# Substitutions in a minibinder against the Rtt106 PH domain

The binder covered a patch of strands and adjoining loops on the PH domain of Rtt106, a histone chaperone from Saccharomyces cerevisiae. Every structure and every effect on binding described here was computed, not measured.

Target sequence: INSFHLQCHRGTKEGTLYFLPDHIIFGFKKPILLFDASDIESITYSSITRLTFNASLVTKDGEKYEFSMIDQTEYAKIDDYVKRK

Starting binder: QEFRRNIDLFIEILRIFFGIDEDAELKVDVEGDDDDELVFTISNGDDEFEFTLYDADNPKFEEDEDSDDDDVFVFEMKDENGRRLILTVRKRN

Backbone model:
């Protein structure tokens, strides 16, 4: 499988974060956020605990999106995705 | 090339949010294209899905964001110039 997804929160909204070859999608009912991978400046990690961590997505135009409550088991997949881009 | 990239995205949306089989043969039909809105459909022989794409700042096309219709998905995206676009995807009855 070339793509993967994980459960996370964005503020009070619980949803699914999809990592696709050229896009990232955060799926809460409305609106669903769709990011072109080429528009992403950085993804950084914070609030690391034994069980979870947060990921901050910054776009090239300066918008910031924080996704929280990501299970630690997902870290390697996200990091591999980020390094491949 | 631009069309191919967009088509792949639309297929992934159908797969993820509507459960469409990856092996399905899909047919695309453009139904409307004017200054403010693009309307097209993608079908797999059994089901037909309507896509609309419009400028997020155009008040003429403000959808009811409080709608409880689970068969309609609304995406916010940007074009190559950074313009905010709304893509709606619905299954036709």
């Amino acid at each position: 499988i070339n793509s993967f997804h994980l459960q996370c929160h964005r503020g009070t909204k619980e949803g699914t974060l999809y990592f696709l070859p050229d896009h990232i999608i955060f799926g809460f009912k409305k609106p669903i956020l769709l990011f072109d991978a080429s528009d992403i400046e950085s993804i950084t990690y914070s609030s690391i605990t034994r069980l979870t961590f947060n990921a901050s997505l910054v776009t090239k135009d300066g918008e910031k999106y924080e996704f929280s409550m990501i299970d630690q088991t997902e870290y390697a997949k996200i990091d591999d995705y980020v390094k491949r881009k | 090339q631009e069309f191919r990239r967009n088509i792949d995205l639309f297929i992934e949306i159908l797969r993820i949010f509507f459960g469409i089989d990856e092996d399905a043969e899909l047919k695309v039909d453009v139904e409307g294209d004017d200054d403010d809105e693009l309307v097209f459909t993608i079908s797999n022989g059994d089901d037909e899905f309507e896509f609309t794409l419009y400028d997020a700042d155009n008040p003429k096309f403000e959808e009811d964001e409080d709608s409880d219709d689970d068969d309609v998905f609304v995406f916010e995206m940007k074009d190559e110039n950074g313009r905010r676009l709304i893509l709606t995807v619905r299954k036709r009855n």

In the starting model, binder helix 1 lay across target Tyr18, Leu20, His23, Ile25, Ile32 and Leu34. Binder strand 4 paired with the target backbone at Ile32 and Leu34, and a binder loop reached target Lys30. This design was the first running best.

## Round 1: Leu9→Tyr + Phe75→Trp

Leu9→Tyr + Phe75→Trp was examined, and predicted binding was greatly diminished. Binder Leu9, in helix 1, had rested against target His23 and Leu34, and binder Phe75, in strand 4, against target Ile32. The variant could not be placed reliably on the target. Both side chains grew, so crowding was a plausible cause.

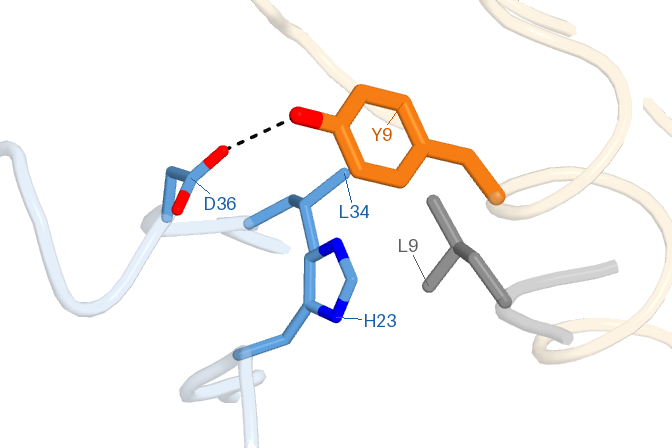
Leu9→Tyr near target His23, Leu34 and Asp36, with the old side chain gray, the new one orange and target residues blue. These views use one predicted model apiece and draw its polar contacts as dashes; only those that persist from model to model count as bonds in the text.

## Round 2: Ile16→Phe + Phe17→Glu

On this prediction, Ile16→Phe + Phe17→Glu would make binding much weaker. In helix 1, binder Ile16 had touched target Tyr18 and Leu20, while binder Phe17 had covered target Ile25 and Ile32. No trustworthy complex emerged. Burying a carboxylate against isoleucines would be costly, although the larger ring at position 16 may also have fitted poorly.

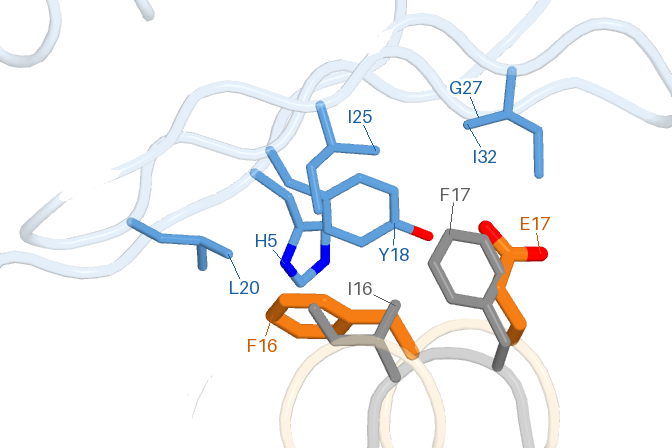
Ile16→Phe + Phe17→Glu among target Tyr18, Leu20, Ile25 and Ile32.

## Round 3: Phe17→Tyr + Glu65→Tyr

The binding call for Phe17→Tyr + Glu65→Tyr was a large predicted gain. Binder Glu65, in helix 2, had made no lasting contact, whereas its replacement lay against target Lys30 and Pro31. Binder Tyr17 kept target Ile32 but lost Ile25. Target Lys29 also gained a backbone hydrogen bond from binder Asp70 and contact with binder Phe73.

Covering the proline ring and the lysine's hydrocarbon stem may have driven the gain, but neither substitution was tested alone. The variant became the running best.

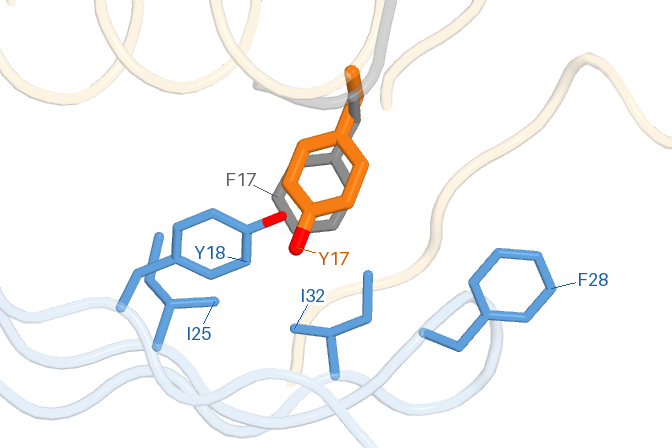
Phe17→Tyr beside target Tyr18, Ile25, Phe28 and Ile32.

## Round 4: Ile13→Tyr + Lys78→Ile

Predicted binding fell sharply with Ile13→Tyr + Lys78→Ile. Binder Ile13, in helix 1, had only grazed target Ile25 and Leu34, while binder Lys78, in strand 4, had formed salt bridges with target Asp61 and Glu63. The variant's placement was uncertain. Isoleucine cannot pair with those acids, and tyrosine may have been too large for position 13.

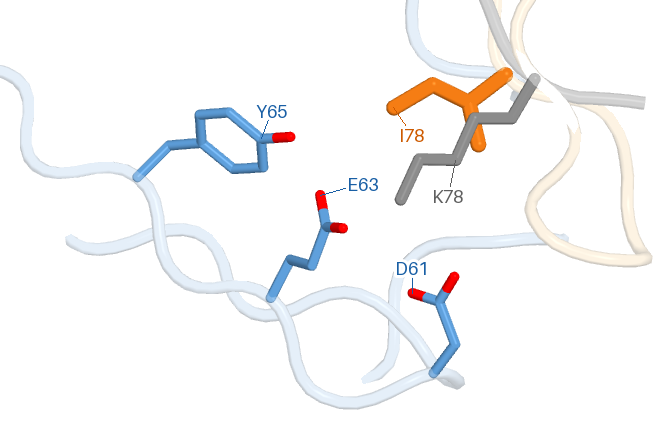
Lys78→Ile near target Asp61, Glu63 and Tyr65.

## Round 5: Ile13→Tyr + Phe75→Tyr

As modelled, Ile13→Tyr + Phe75→Tyr would make binding far weaker. Again no dependable binding arrangement appeared, this time with binder Lys78 intact. Binder Ile13's light contact with target Ile25 and Leu34 need not have meant spare room, and a hydroxyl at position 75 may have been unwelcome beside target Ile32.

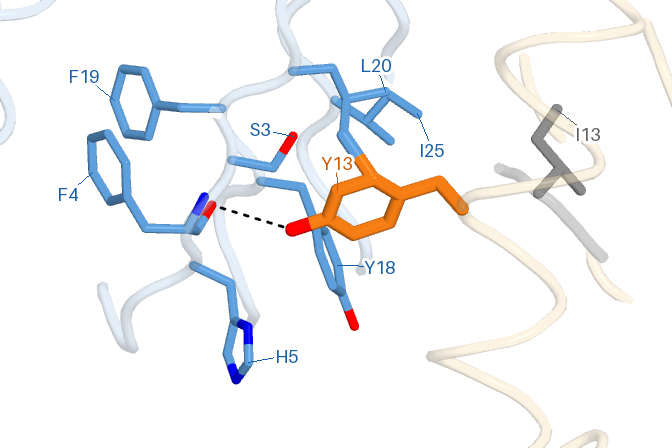
Ile13→Tyr near target Tyr18, Leu20 and Ile25.

## Round 6: Leu9→Ser + Tyr17→Asn

The prediction for Leu9→Ser + Tyr17→Asn was a large loss of binding. Binder Ser9 hydrogen-bonded to target His23 but no longer reached Leu34. Binder Asn17 gave up target Ile32 for a hydrogen bond to target Tyr18.

Binder Arg5, Asn6 and Phe10 picked up target Asp22, His23 and Leu34, respectively, while binder Ile16 lost target Leu20 and binder Tyr65 lost target Lys30. The new contacts apparently did not repay the lost nonpolar burial.

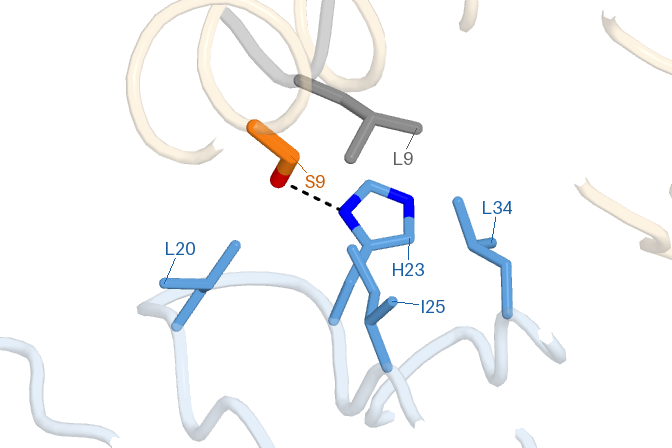
Leu9→Ser near target Leu20, His23, Ile25 and Leu34.

## Round 7: Leu9→Ser + Ile16→Leu

Leu9→Ser + Ile16→Leu greatly reduced predicted binding. Binder Ser9 again traded target Leu34 for a hydrogen bond to His23. Binder Leu16 kept target Tyr18 but lost Leu20. Each substitution withdrew from a target leucine, suggesting that side-chain reach and shape mattered along this helix.

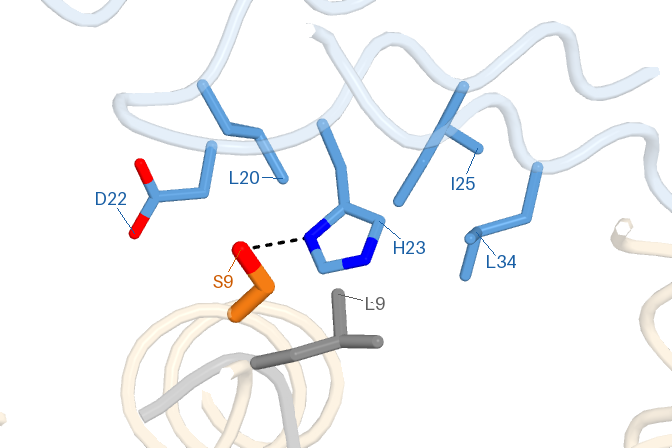
Leu9→Ser with target Leu20, Asp22, His23 and Leu34.

## Round 8: Tyr65→Leu + Val72→Leu + Glu76→Leu

On this prediction, Tyr65→Leu + Val72→Leu + Glu76→Leu would make binding stronger. Binder Leu65 retained target Lys30 and Pro31, so those contacts needed no aromatic ring. In the binder loop, Leu72 settled against target Lys30, which valine had only brushed. In strand 4, binder Leu76 kept the backbone pairing and the contact with target Pro31, and added Leu33.

Binder Tyr17 also gained target Ile25, Phe28 and a hydrogen bond to the Gly27 backbone. Broader nonpolar coverage probably helped, though no single substitution could be credited. All three were carried into the new running best.

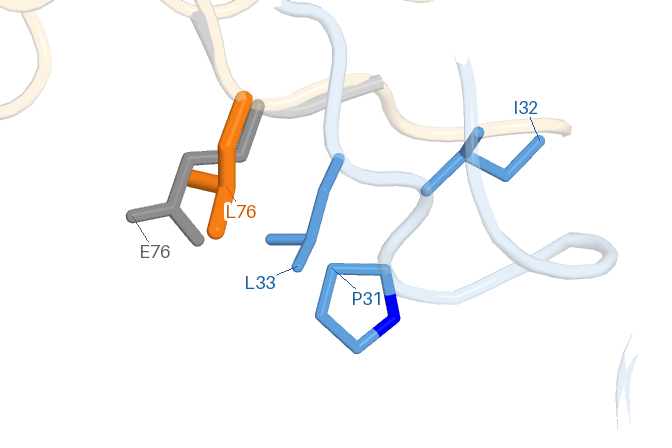
Glu76→Leu beside target Pro31, Ile32 and Leu33.

## Round 9: Gln1→Ser + Tyr17→Phe

The computed binding call for Gln1→Ser + Tyr17→Phe was a gain. Binder position 1 had no persistent target contact before or after. Restoring binder Phe17 gave up target Phe28 and the Gly27 hydrogen bond, kept Ile25 and Ile32, and added Tyr18. A wholly nonpolar ring may have suited this patch better, although that change was not isolated. This variant became the running best.

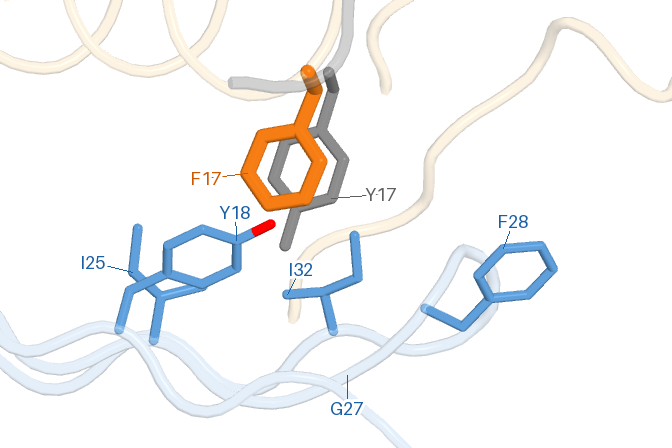
Tyr17→Phe among target Tyr18, Ile25, Gly27, Phe28 and Ile32.

## Round 10: Glu12→Thr + Asp33→Glu + Asp71→Asn

Predicted binding was essentially unaffected by Glu12→Thr + Asp33→Glu + Asp71→Asn. In helix 1, binder Thr12 only skimmed target Leu20, where glutamate had made fuller contact. Binder positions 33, in strand 1, and 71, in a loop, engaged the target neither before nor after. The running best stayed unchanged.

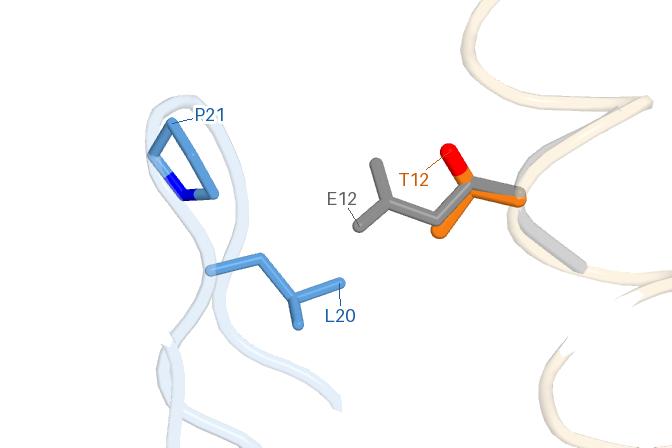
Glu12→Thr beside target Leu20 and Pro21.

## Round 11: Leu9→Gln + Phe73→Ala

In the model, Leu9→Gln + Phe73→Ala made binding much weaker. Binder Gln9 kept target His23 and Leu34 and added a hydrogen bond to Asp36. In strand 4, binder Ala73 lost the ring's contacts with target Lys29 and Ile32.

Binder Asp69, Asp70 and Leu72 also let go of target Lys29 or Lys30, although binder Phe61 and Leu76 gained target Pro31. The ring may have braced the binder loop, but a cost from polar Gln9 remained possible.

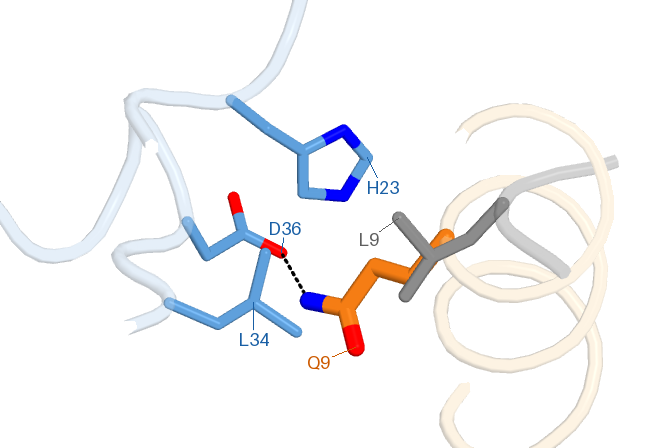
Leu9→Gln beside target His23, Leu34 and Asp36.

## Round 12: Ile13→Ala + Phe17→Leu + Asp69→Thr

The call for Ile13→Ala + Phe17→Leu + Asp69→Thr was a steep loss of predicted binding. Binder Ile13 had grazed target Leu34, binder Phe17 had covered target Tyr18, Ile25 and Ile32, and binder loop residue Asp69 had made a backbone hydrogen bond to target Lys30. The variant found no convincing position on the target. Shrinking neighbouring helix side chains may have left the interface underfilled.

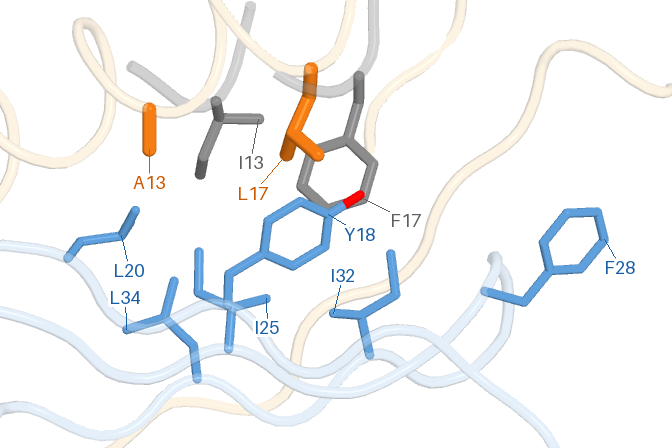
Phe17→Leu + Ile13→Ala, laid onto the earlier design's pose, near target Tyr18, Ile25, Ile32 and Leu34.

## Round 13: Glu12→Asp + Phe17→Tyr + Phe75→Tyr

Glu12→Asp + Phe17→Tyr + Phe75→Tyr strongly diminished predicted binding. Binder Asp12 kept target Leu20, and binder Tyr75 kept target Ile32. Binder Tyr17 held Ile32 but lost target Tyr18 and Ile25. Binder Asp70, Leu72 and Phe73 lost contacts with target Lys29 or Lys30, while binder Phe61 gained target Pro31.

Tyr17 had appeared in earlier running bests, so it was not prohibitive alone. The added hydroxyls together may have disturbed the fit around target Ile32.

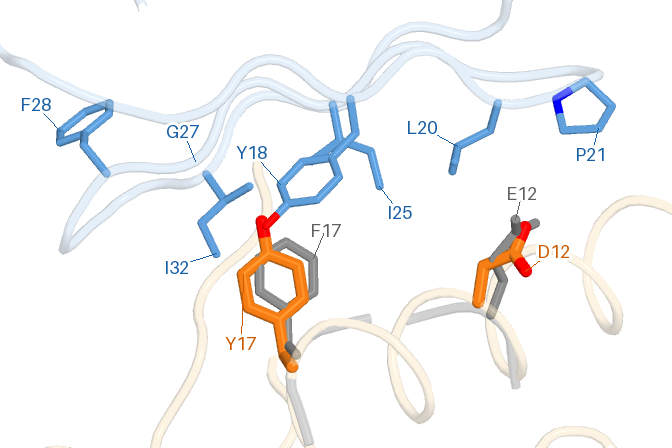
Phe17→Tyr + Glu12→Asp near target Tyr18, Leu20, Ile25 and Ile32.

## Round 14: Phe73→Gln + Phe75→Arg

On this prediction, Phe73→Gln + Phe75→Arg would make binding far weaker. Both binder rings had lain against target Ile32, with Phe73 also touching target Lys29. The resulting complex was too uncertain to interpret. Polar and charged replacements probably made a poor cover for the isoleucine.

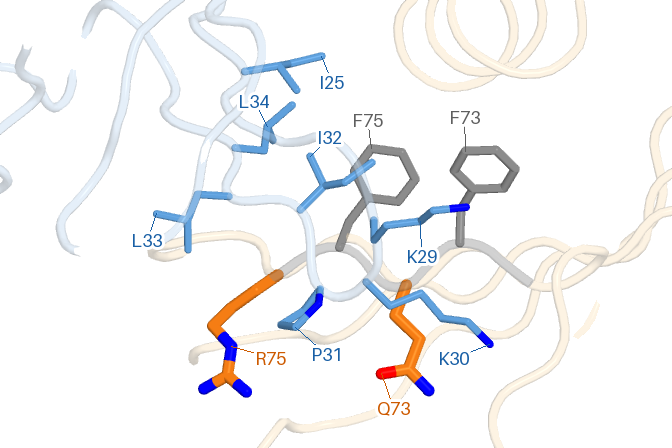
Phe73→Gln + Phe75→Arg near target Lys29, Lys30, Pro31 and Ile32.

## Round 15: Leu65→Val + Ser67→Glu + Leu76→Tyr

The modelled binding call for Leu65→Val + Ser67→Glu + Leu76→Tyr was a loss. Binder Val65 no longer reached target Lys30 and Pro31. In the loop, binder Glu67 preserved the backbone hydrogen bond to target Lys30. Binder Tyr76 kept the strand pairing and target Leu33, and added Pro31. The shorter side chain at position 65 was the likeliest cause, though it was not tested separately.

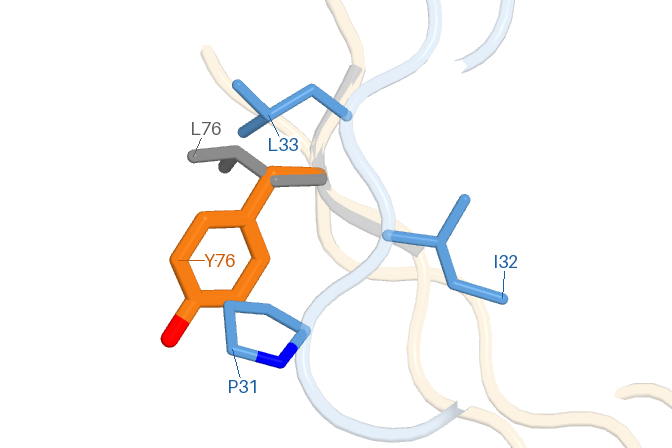
Leu76→Tyr beside target Pro31, Ile32 and Leu33.

## Round 16: Glu12→Thr + Ser67→Asp

Glu12→Thr + Ser67→Asp left predicted binding about the same. Binder Thr12 again loosened the contact with target Leu20. Binder Asp67 kept the backbone hydrogen bond to target Lys30, an interaction that seemed indifferent to the side chain. Neither substitution was carried forward.

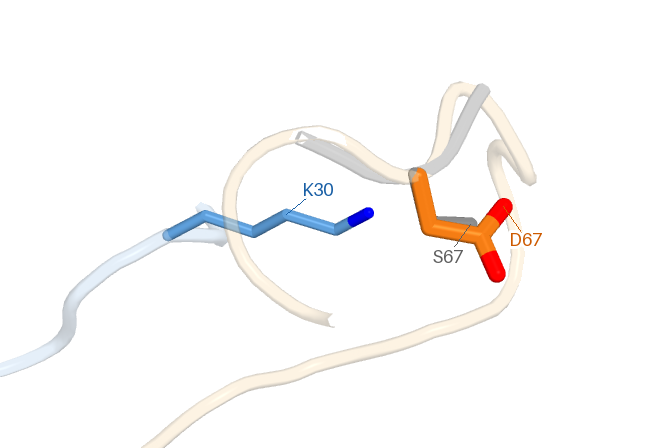
Ser67→Asp beside target Lys30.

## The overall best design

The round 9 design finished best, with a confidently modelled interface and far better predicted binding than the start. It carried Gln1→Ser + Glu65→Leu + Val72→Leu + Glu76→Leu, with position 17 back at phenylalanine.

Final binder: SEFRRNIDLFIEILRIFFGIDEDAELKVDVEGDDDDELVFTISNGDDEFEFTLYDADNPKFEEDLDSDDDDLFVFLMKDENGRRLILTVRKRN

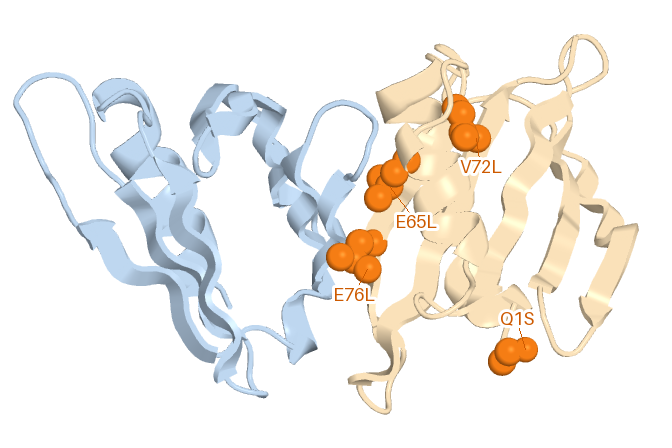
The whole final complex, with the target pale blue, the binder pale orange and side chains that differ from the start as orange spheres.

## What this target wants from a binder

The predictions favored a closely fitted nonpolar face, although every round combined substitutions, so individual preferences remained inferences. On binder helix 1, Leu9 suited target His23 and Leu34, Ile16 suited Tyr18 and Leu20, and Phe17 suited Tyr18, Ile25 and Ile32, with isoleucine best kept at position 13.

On binder strand 4, they favored Phe73 and Phe75 over target Ile32, backbone pairing through positions 74 and 76, and a positive Lys78 facing target Asp61 and Glu63. Leucines at binder positions 65, 72 and 76 extended the coverage across target Lys30, Pro31 and Leu33, while the binder loop hydrogen-bonded to target Lys29 and Lys30.

Binder positions 12, 33, 67 and 71 appeared tolerant of modest polar changes. The predictions argued against enlarging or shrinking the central nonpolar side chains, shortening position 65 to valine, putting charge against target Ile32, and trading nonpolar burial for hydrogen bonds.